# Reading a minibinder interface on a PTS IIB component

The surface this binder covers combines a glycine-rich loop, a helix bearing methionine, leucine and lysine side chains, and a second loop nearby. It belongs to the PTS system IIB component (L-Asc family) of Dielma fastidiosa, and the 67-residue minibinder lays two helices across it.

Target sequence: MLKVMVACGNGMGSSMLIKMKVEAIFKKHQVEAQIDHTSVGDAISSAANYDIILCPLSFEGSFNQGGKTQVIGLQNVLSEAEITEKLKNASIL

Starting binder: SMTIKEQVEQATKDHLADLGLLVGKLTKVIAHPEESDDPEQDRRDLLIAMAHGYRMYQKRIKRILAQ

The two are predicted to dock like this:
């Protein structure tokens, strides 16, 4: 099962926003995943436990990209089109 | 090592920064709906996200004060 961490901002509200968008996209494309959400600061310490990290583009460099974890930066976190395109480019969809 | 007061101050600072970001996004969707694929859904999602952030802030404060 794919493990996804969604991280945005300094709190749980903004990361929940991205999580709702990603859940809708994965449902539409019939992808099963565990999707967790948290702040960027909290996500850094747990990032290695996930297959994928989704975050704002400005925070992409804050994550260690070694090992299996793939970090995807988003320019517009509300854009279903951008999120879908980047997930396809990463061969997740 | 942080005092209870310092923990409350940090939790509040984190919450206000997060809420400010969400309010800014909501304001943009309201002012410029043509820049959104689905402005009604974006407004609903933003309101849900704000409510969730507030509930998580309340839980964080409860944990700090219960220690």
């Amino acid at each position: 099962m794919l493990k996804v961490m969604v991280a945005c901002g300094n709190g749980m509200g903004s990361s929940m926003l991205i999580k709702m968008k990603v859940e809708a996209i994965f449902k539409k494309h019939q992808v099963e995943a565990q999707i967790d959400h948290t702040s960027v600061g909290d996500a850094i310490s747990s990032a290695a436990n996930y297959d994928i990290i989704l975050c704002p583009l400005s925070f992409e460099g804050s994550f260690n990209q070694g090992g299996k974890t793939q970090v995807i930066g988003l320019q517009n976190v509300l854009s279903e089109a951008e999120i879908t395109e980047k997930l396809k480019n990463a061969s997740i969809l | 090592s942080m005092t209870i007061k310092e923990q409350v101050e940090q939790a509040t600072k984190d919450h206000l920064a997060d809420l400010g970001l969400l309010v800014g996004k909501l304001t943009k969707v309201i002012a410029h709906p043509e820049e959104s694929d689905d402005p009604e859904q974006d407004r609903r999602d933003l309101l849900i996200a704000m409510a969730h952030g507030y509930r998580m802030y309340q839980k964080r404060i409860k944990r700090i004060l219960a220690q």

Every structure and binding outcome here is computed, not measured. Each variant is built on and compared with the working design, the best so far.

## K to E at position 25, D to R at position 45

Problem: Binder K25 grazes target L17 and V77, while D45 forms a salt bridge with target K21. Is binding impaired by reversing both charges?

Solution: Yes, predicted binding is severely impaired. E25 meets target L78 and R45 meets M20, but target K21 loses its salt bridges to both binder positions 42 and 45. Repulsion between arginine and lysine may contribute, though neither substitution is tested alone.

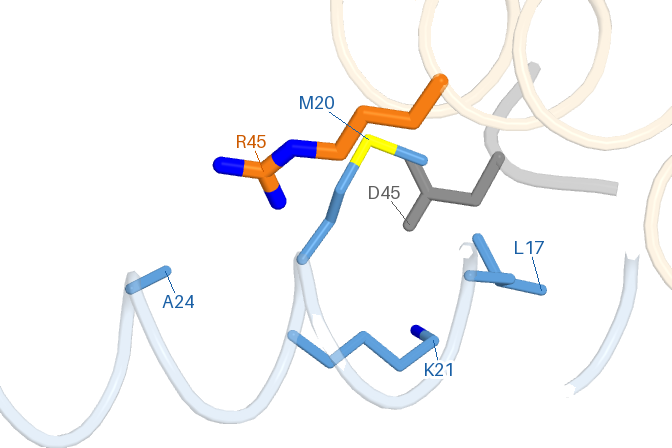
D to R at position 45 (old side chain gray, new orange), with target L17, M20, K21 and A24 in blue. Only one of the repeated predictions is pictured each time, with dashes for its possible hydrogen bonds; the description keeps to bonds found in a majority of the models.

## D to F at position 45

Problem: Comment on whether replacing binder D45, a salt-bridge partner of target K21, with phenylalanine favours or disfavours binding.

Solution: It favours predicted binding, and F45 joins the working design. The ring lies against target M20 and K21, whose long, largely nonpolar side chains probably suit it. Elsewhere, binder D37 gains hydrogen bonds to the target backbone at E80 and A81, and binder Q41 bonds to K21.

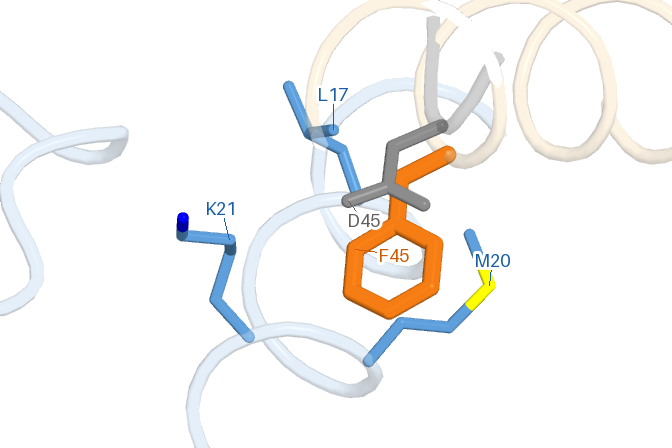
D to F at position 45, beside target L17, M20 and K21.

## F to H at position 45

Problem: Binder F45 covers target M20 and K21. What does histidine here do to affinity?

Solution: It lowers predicted affinity. H45 retains only M20, and binder D37 loses its backbone hydrogen bonds. A smaller, more polar ring seems to cover this patch less well.

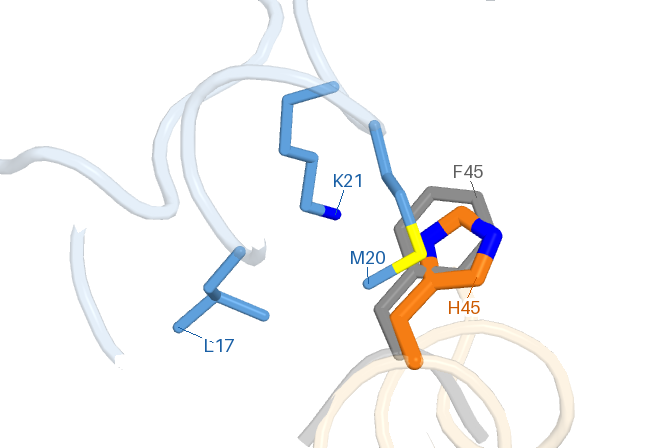
F to H at position 45, beside target L17, M20 and K21.

## D to W at position 42

Problem: Binder D42 forms a salt bridge with target K21 and touches L78. Is binding impaired by tryptophan here?

Solution: Yes, modelled binding is impaired. W42 rests against target L17 and K21, while binder D37 loses its hydrogen bonds and sits near the like-charged target E80. The new packing apparently cannot replace the charge pair.

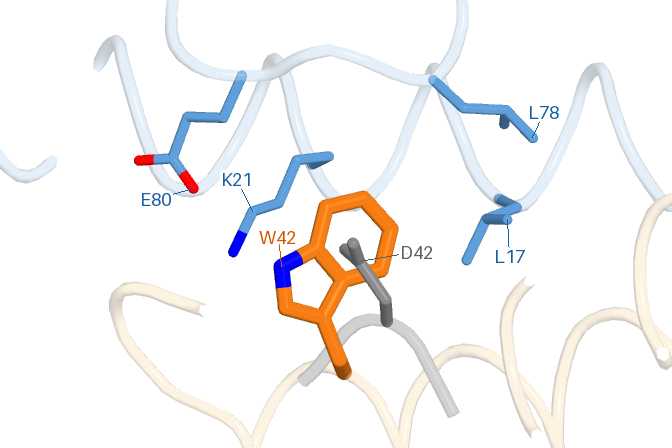
D to W at position 42, among target L17, K21, L78 and E80.

## L to F at position 22, I to Y at position 48

Problem: Binder L22 contacts target G13, S14 and L17, and I48 contacts target M20. Comment on whether these two aromatic substitutions favour or disfavour binding.

Solution: They strongly disfavour predicted binding. Both keep their partners and Y48 adds target M16, but binder H52 leaves target M12. The contacts do not explain so large a drop, though crowding is possible.

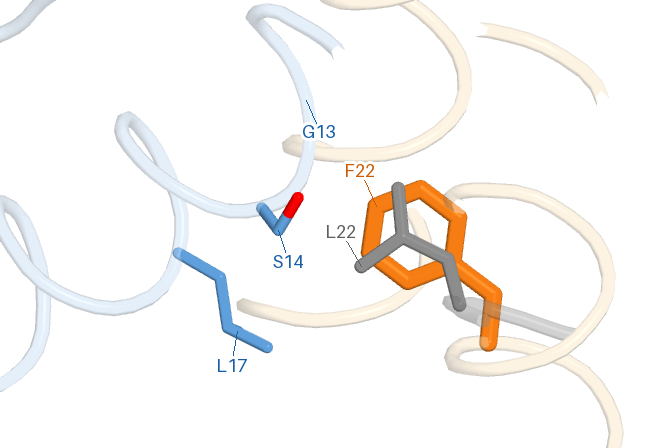
L to F at position 22, against target G13, S14 and L17.

## D to L at position 14, D to H at position 18

Problem: Binder D14 touches target N10, while D18 hydrogen-bonds to the target's G13 and S14 backbone and S14 side chain. What does replacing them with leucine and histidine do to affinity?

Solution: Computed affinity falls sharply. L14 finds no steady partner, and H18 bonds to target N10 and S14 but no longer G13. Backbone amides at the start of a helix often welcome a carboxylate, which histidine may imitate poorly, but either substitution could be responsible.

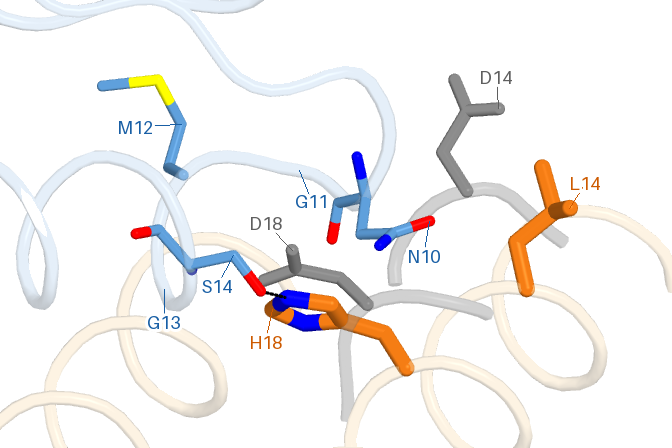
D to L at position 14 and D to H at position 18, along target N10 through S14.

## G to A at position 53

Problem: Binder G53 only brushes target M12 and G13. Is binding impaired by alanine here?

Solution: No, it is predicted to be preserved. A53 lightly touches G13, and the contacts of binder D14 with target N10 and binder L22 with target S14 lapse. The methyl group seems to fit without helping, so the working design keeps glycine.

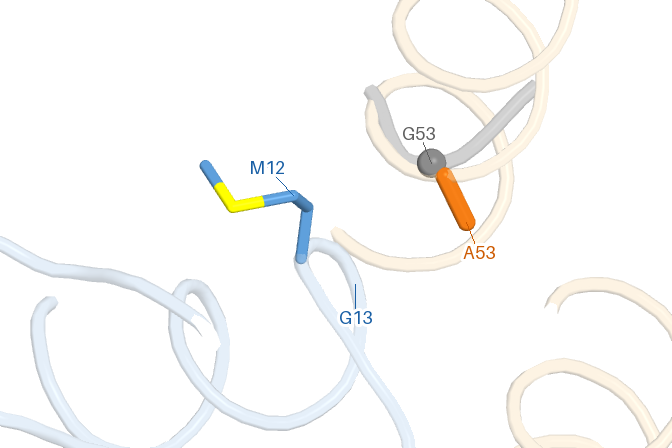
G to A at position 53, near target M12 and G13.

## L to I at position 46, M to Y at position 56

Problem: Binder L46 sits against target L17, and M56 against target M12. Comment on whether isoleucine and tyrosine, respectively, favour or disfavour binding.

Solution: Together they do neither in the prediction, and are not kept. Each retains its predecessor's partner, suggesting that these hydrophobic contacts tolerate some change in shape.

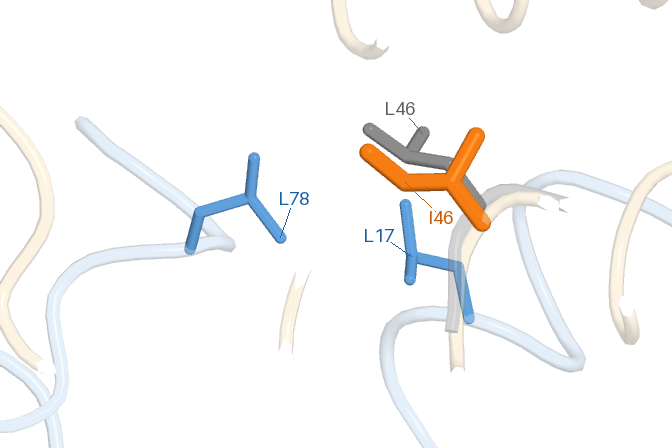
L to I at position 46, near target L17 and L78.

## D to A at position 18, H to E at position 52

Problem: Binder D18 hydrogen-bonds to target G13 and S14, and H52 lies against target M12 and M16. What do alanine at 18 and glutamate at 52 do to affinity?

Solution: They greatly lower expected affinity. A18 merely grazes target N10, E52 keeps only M16, and binder L22 leaves G13 and S14. Alanine's side chain cannot hydrogen-bond, a likely cause, though E52 may contribute.

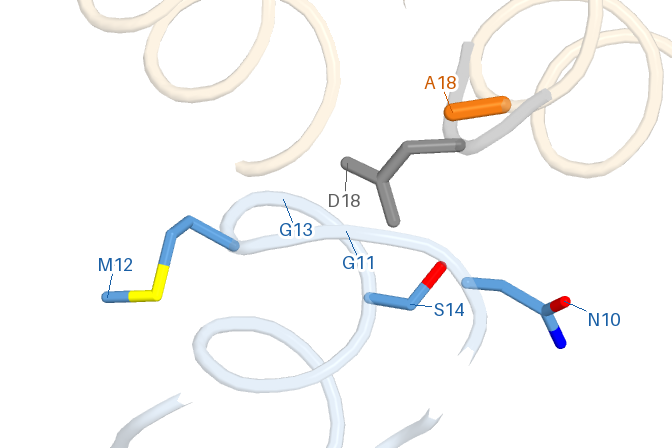
D to A at position 18, beside target N10 through S14.

## L to K at position 21, H to E at position 52

Problem: Binder L21 scarcely reaches target S14, while H52 contacts target M12 and M16. Is binding impaired by lysine at 21 with glutamate at 52?

Solution: No, modelled binding is preserved, and the working design stays unchanged. The binder's new K21 hydrogen-bonds to target N10, and E52 again keeps only M16. This points to the loss of D18 as the previous variant's main trouble, unless the lysine is masking a cost of E52.

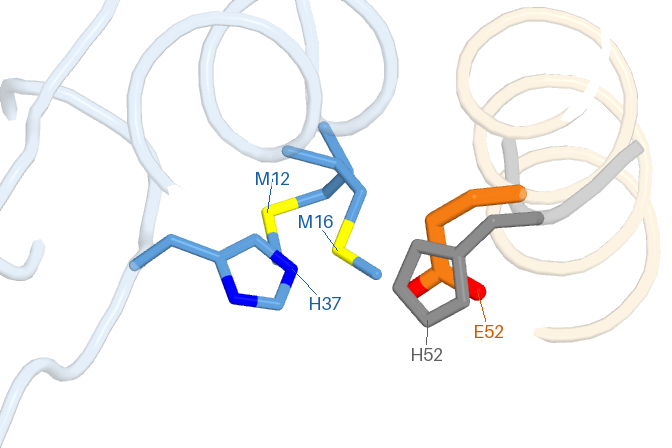
H to E at position 52, near target M12, M16 and H37.

## K to L at position 25, D to E at position 37

Problem: Binder K25 now touches target L78, and D37, in a binder loop, bonds to the target backbone at E80 and A81. Comment on whether leucine at 25 and glutamate at 37 favour or disfavour binding.

Solution: They favour predicted binding, and both enter the working design. L25 stays against L78, while E37 keeps the hydrogen bonds and adds packing with target S79 and E80. Leucine plausibly suits its nonpolar neighbour and the longer acid may reach more comfortably, but the credit cannot be divided.

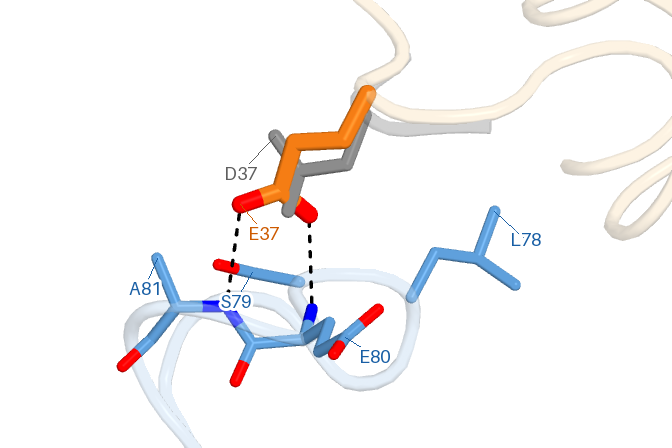
D to E at position 37, beside target L78, S79, E80 and A81.

## E to L at position 37, F to W at position 45

Problem: Binder E37 holds the target backbone at E80 and A81, and F45 covers target M20 and K21. What do leucine at 37 and tryptophan at 45 do to affinity?

Solution: Predicted affinity drops steeply. L37 touches E80 without hydrogen bonds, and W45 keeps only M20. Binder Q41 also loses target K21, and binder I48 loses M20. The missing carboxylate, the bulkier ring or both may be responsible.

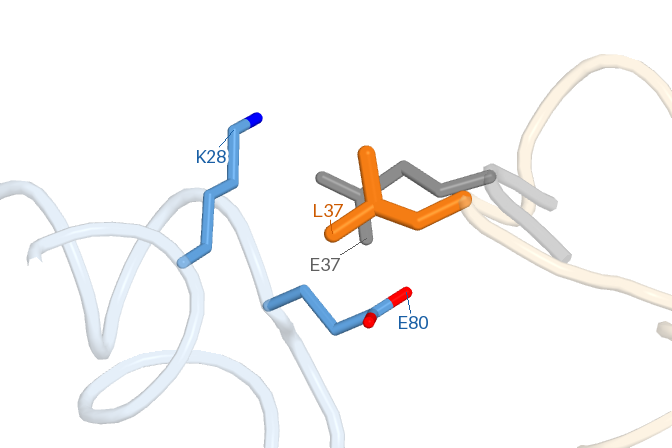
E to L at position 37 near target K28 and E80, with the old binder overlaid on the new pose.

## G to P at position 53

Problem: Binder G53 makes only glancing contact with target M12 and G13. Is binding impaired by proline here?

Solution: Yes, badly, according to the prediction. P53 brushes M12, and binder D18 loses target G11. These small changes explain little. Since alanine is tolerated, proline probably distorts the binder's second helix, where it cannot donate a backbone hydrogen bond.

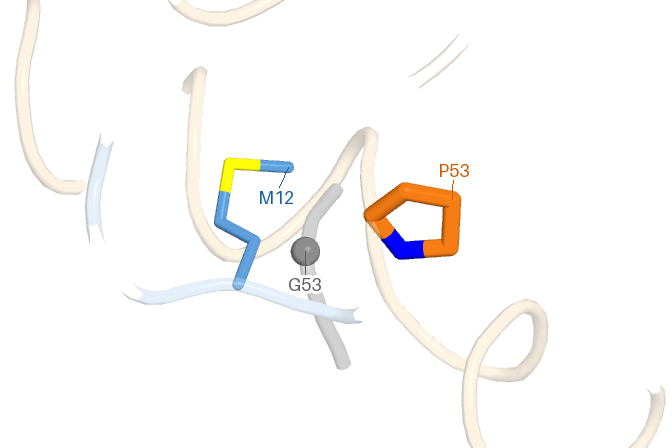
G to P at position 53 near target M12, with the old binder overlaid on the new pose.

## D to T at position 42

Problem: Binder D42 pairs with target K21 and touches L78. Comment on whether threonine here favours or disfavours binding.

Solution: It strongly disfavours computed binding. No reliable arrangement of the complex emerges, so new contacts cannot be read. As with tryptophan, losing the charge facing K21 is a plausible cause.

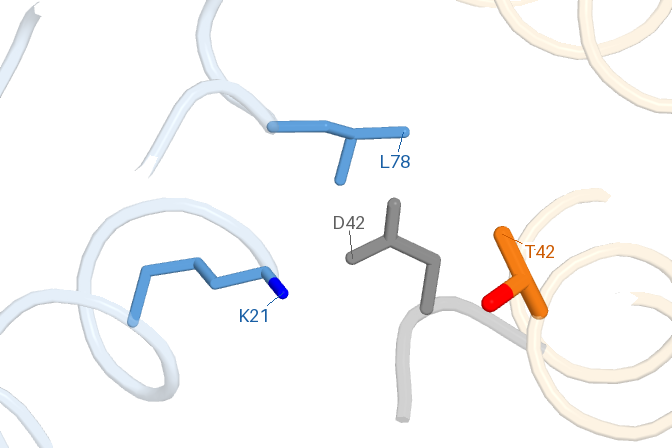
D to T at position 42, with target K21 and L78.

## D to L at position 14, D to E at position 42

Problem: Binder D14 contacts target N10, and D42 contacts target K21 and L78. What do leucine at 14 and glutamate at 42 do to affinity?

Solution: They lower predicted affinity substantially. L14 hardly reaches N10, and E42 keeps L78 but loses the salt bridge despite its charge. Side-chain length may therefore matter, although L14, present in an earlier poor variant too, could share the blame.

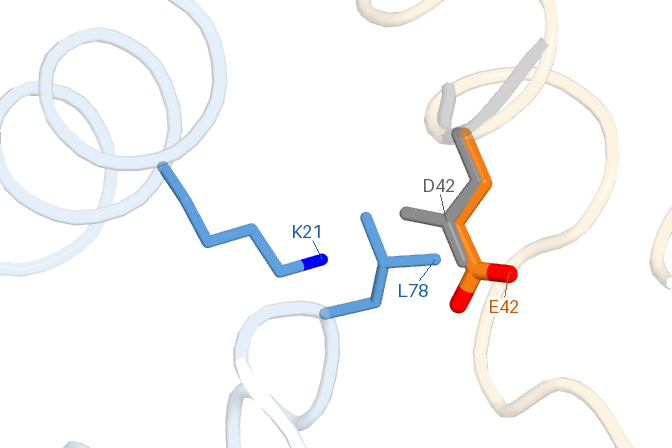
D to E at position 42, with target K21 and L78.

## E to K at position 37

Problem: Binder E37 rests against target S79 and E80 and bonds to the E80 and A81 backbone. Is binding impaired by lysine here?

Solution: Yes, modelled binding is severely impaired, and the binder's placement is too uncertain to assign contacts. Lysine's side chain cannot accept hydrogen bonds from backbone amides, which probably outweighs any attraction to target E80.

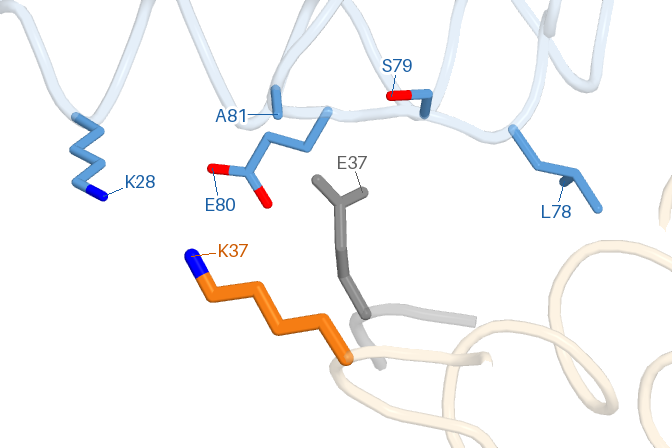
E to K at position 37, with target K28 and L78 through A81.

## What this target wants from a binder

The best design carries K to L at position 25, D to E at position 37 and D to F at position 45. It is predicted to bind far better than the starting binder, with a confidently modelled interface.

Final binder: SMTIKEQVEQATKDHLADLGLLVGLLTKVIAHPEESEDPEQDRRFLLIAMAHGYRMYQKRIKRILAQ

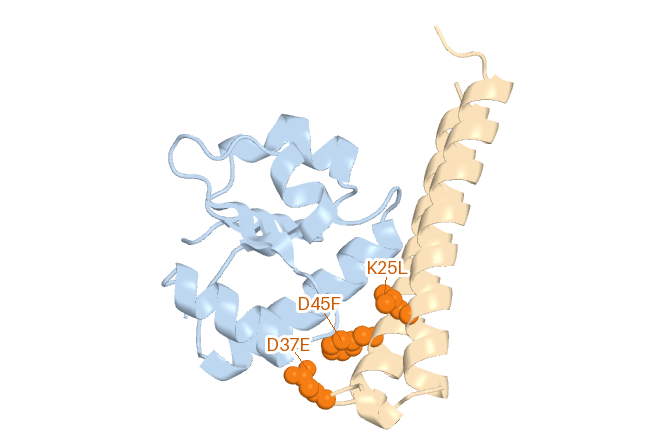
The final complex, with the target pale blue, the binder pale orange and the side chains that differ from the start as orange spheres.

The predictions favour three acidic anchors on the binder: aspartate at 18 for target G13 and S14, glutamate at 37 for the target backbone at E80 and A81, and aspartate at 42 for target K21, which binder Q41 also hydrogen-bonds.

Around these, they favour nonpolar packing, most clearly phenylalanine at 45 over target M20 and K21. Binder L25 meets target L78, binder L22, L46 and A49 surround target L17, and binder I48, H52 and M56 cover the target's methionines. Positions 21, 46, 52 and 56 show some tolerance in paired substitutions, and position 53 accepts alanine.

The predictions argue against removing or reversing an anchor's charge, histidine at 45 and proline at 53. On the less certain evidence of paired substitutions, they also discourage leucine at 14, a longer acid at 42, arginine or tryptophan at 45, and aromatic rings at 22 and 48 together.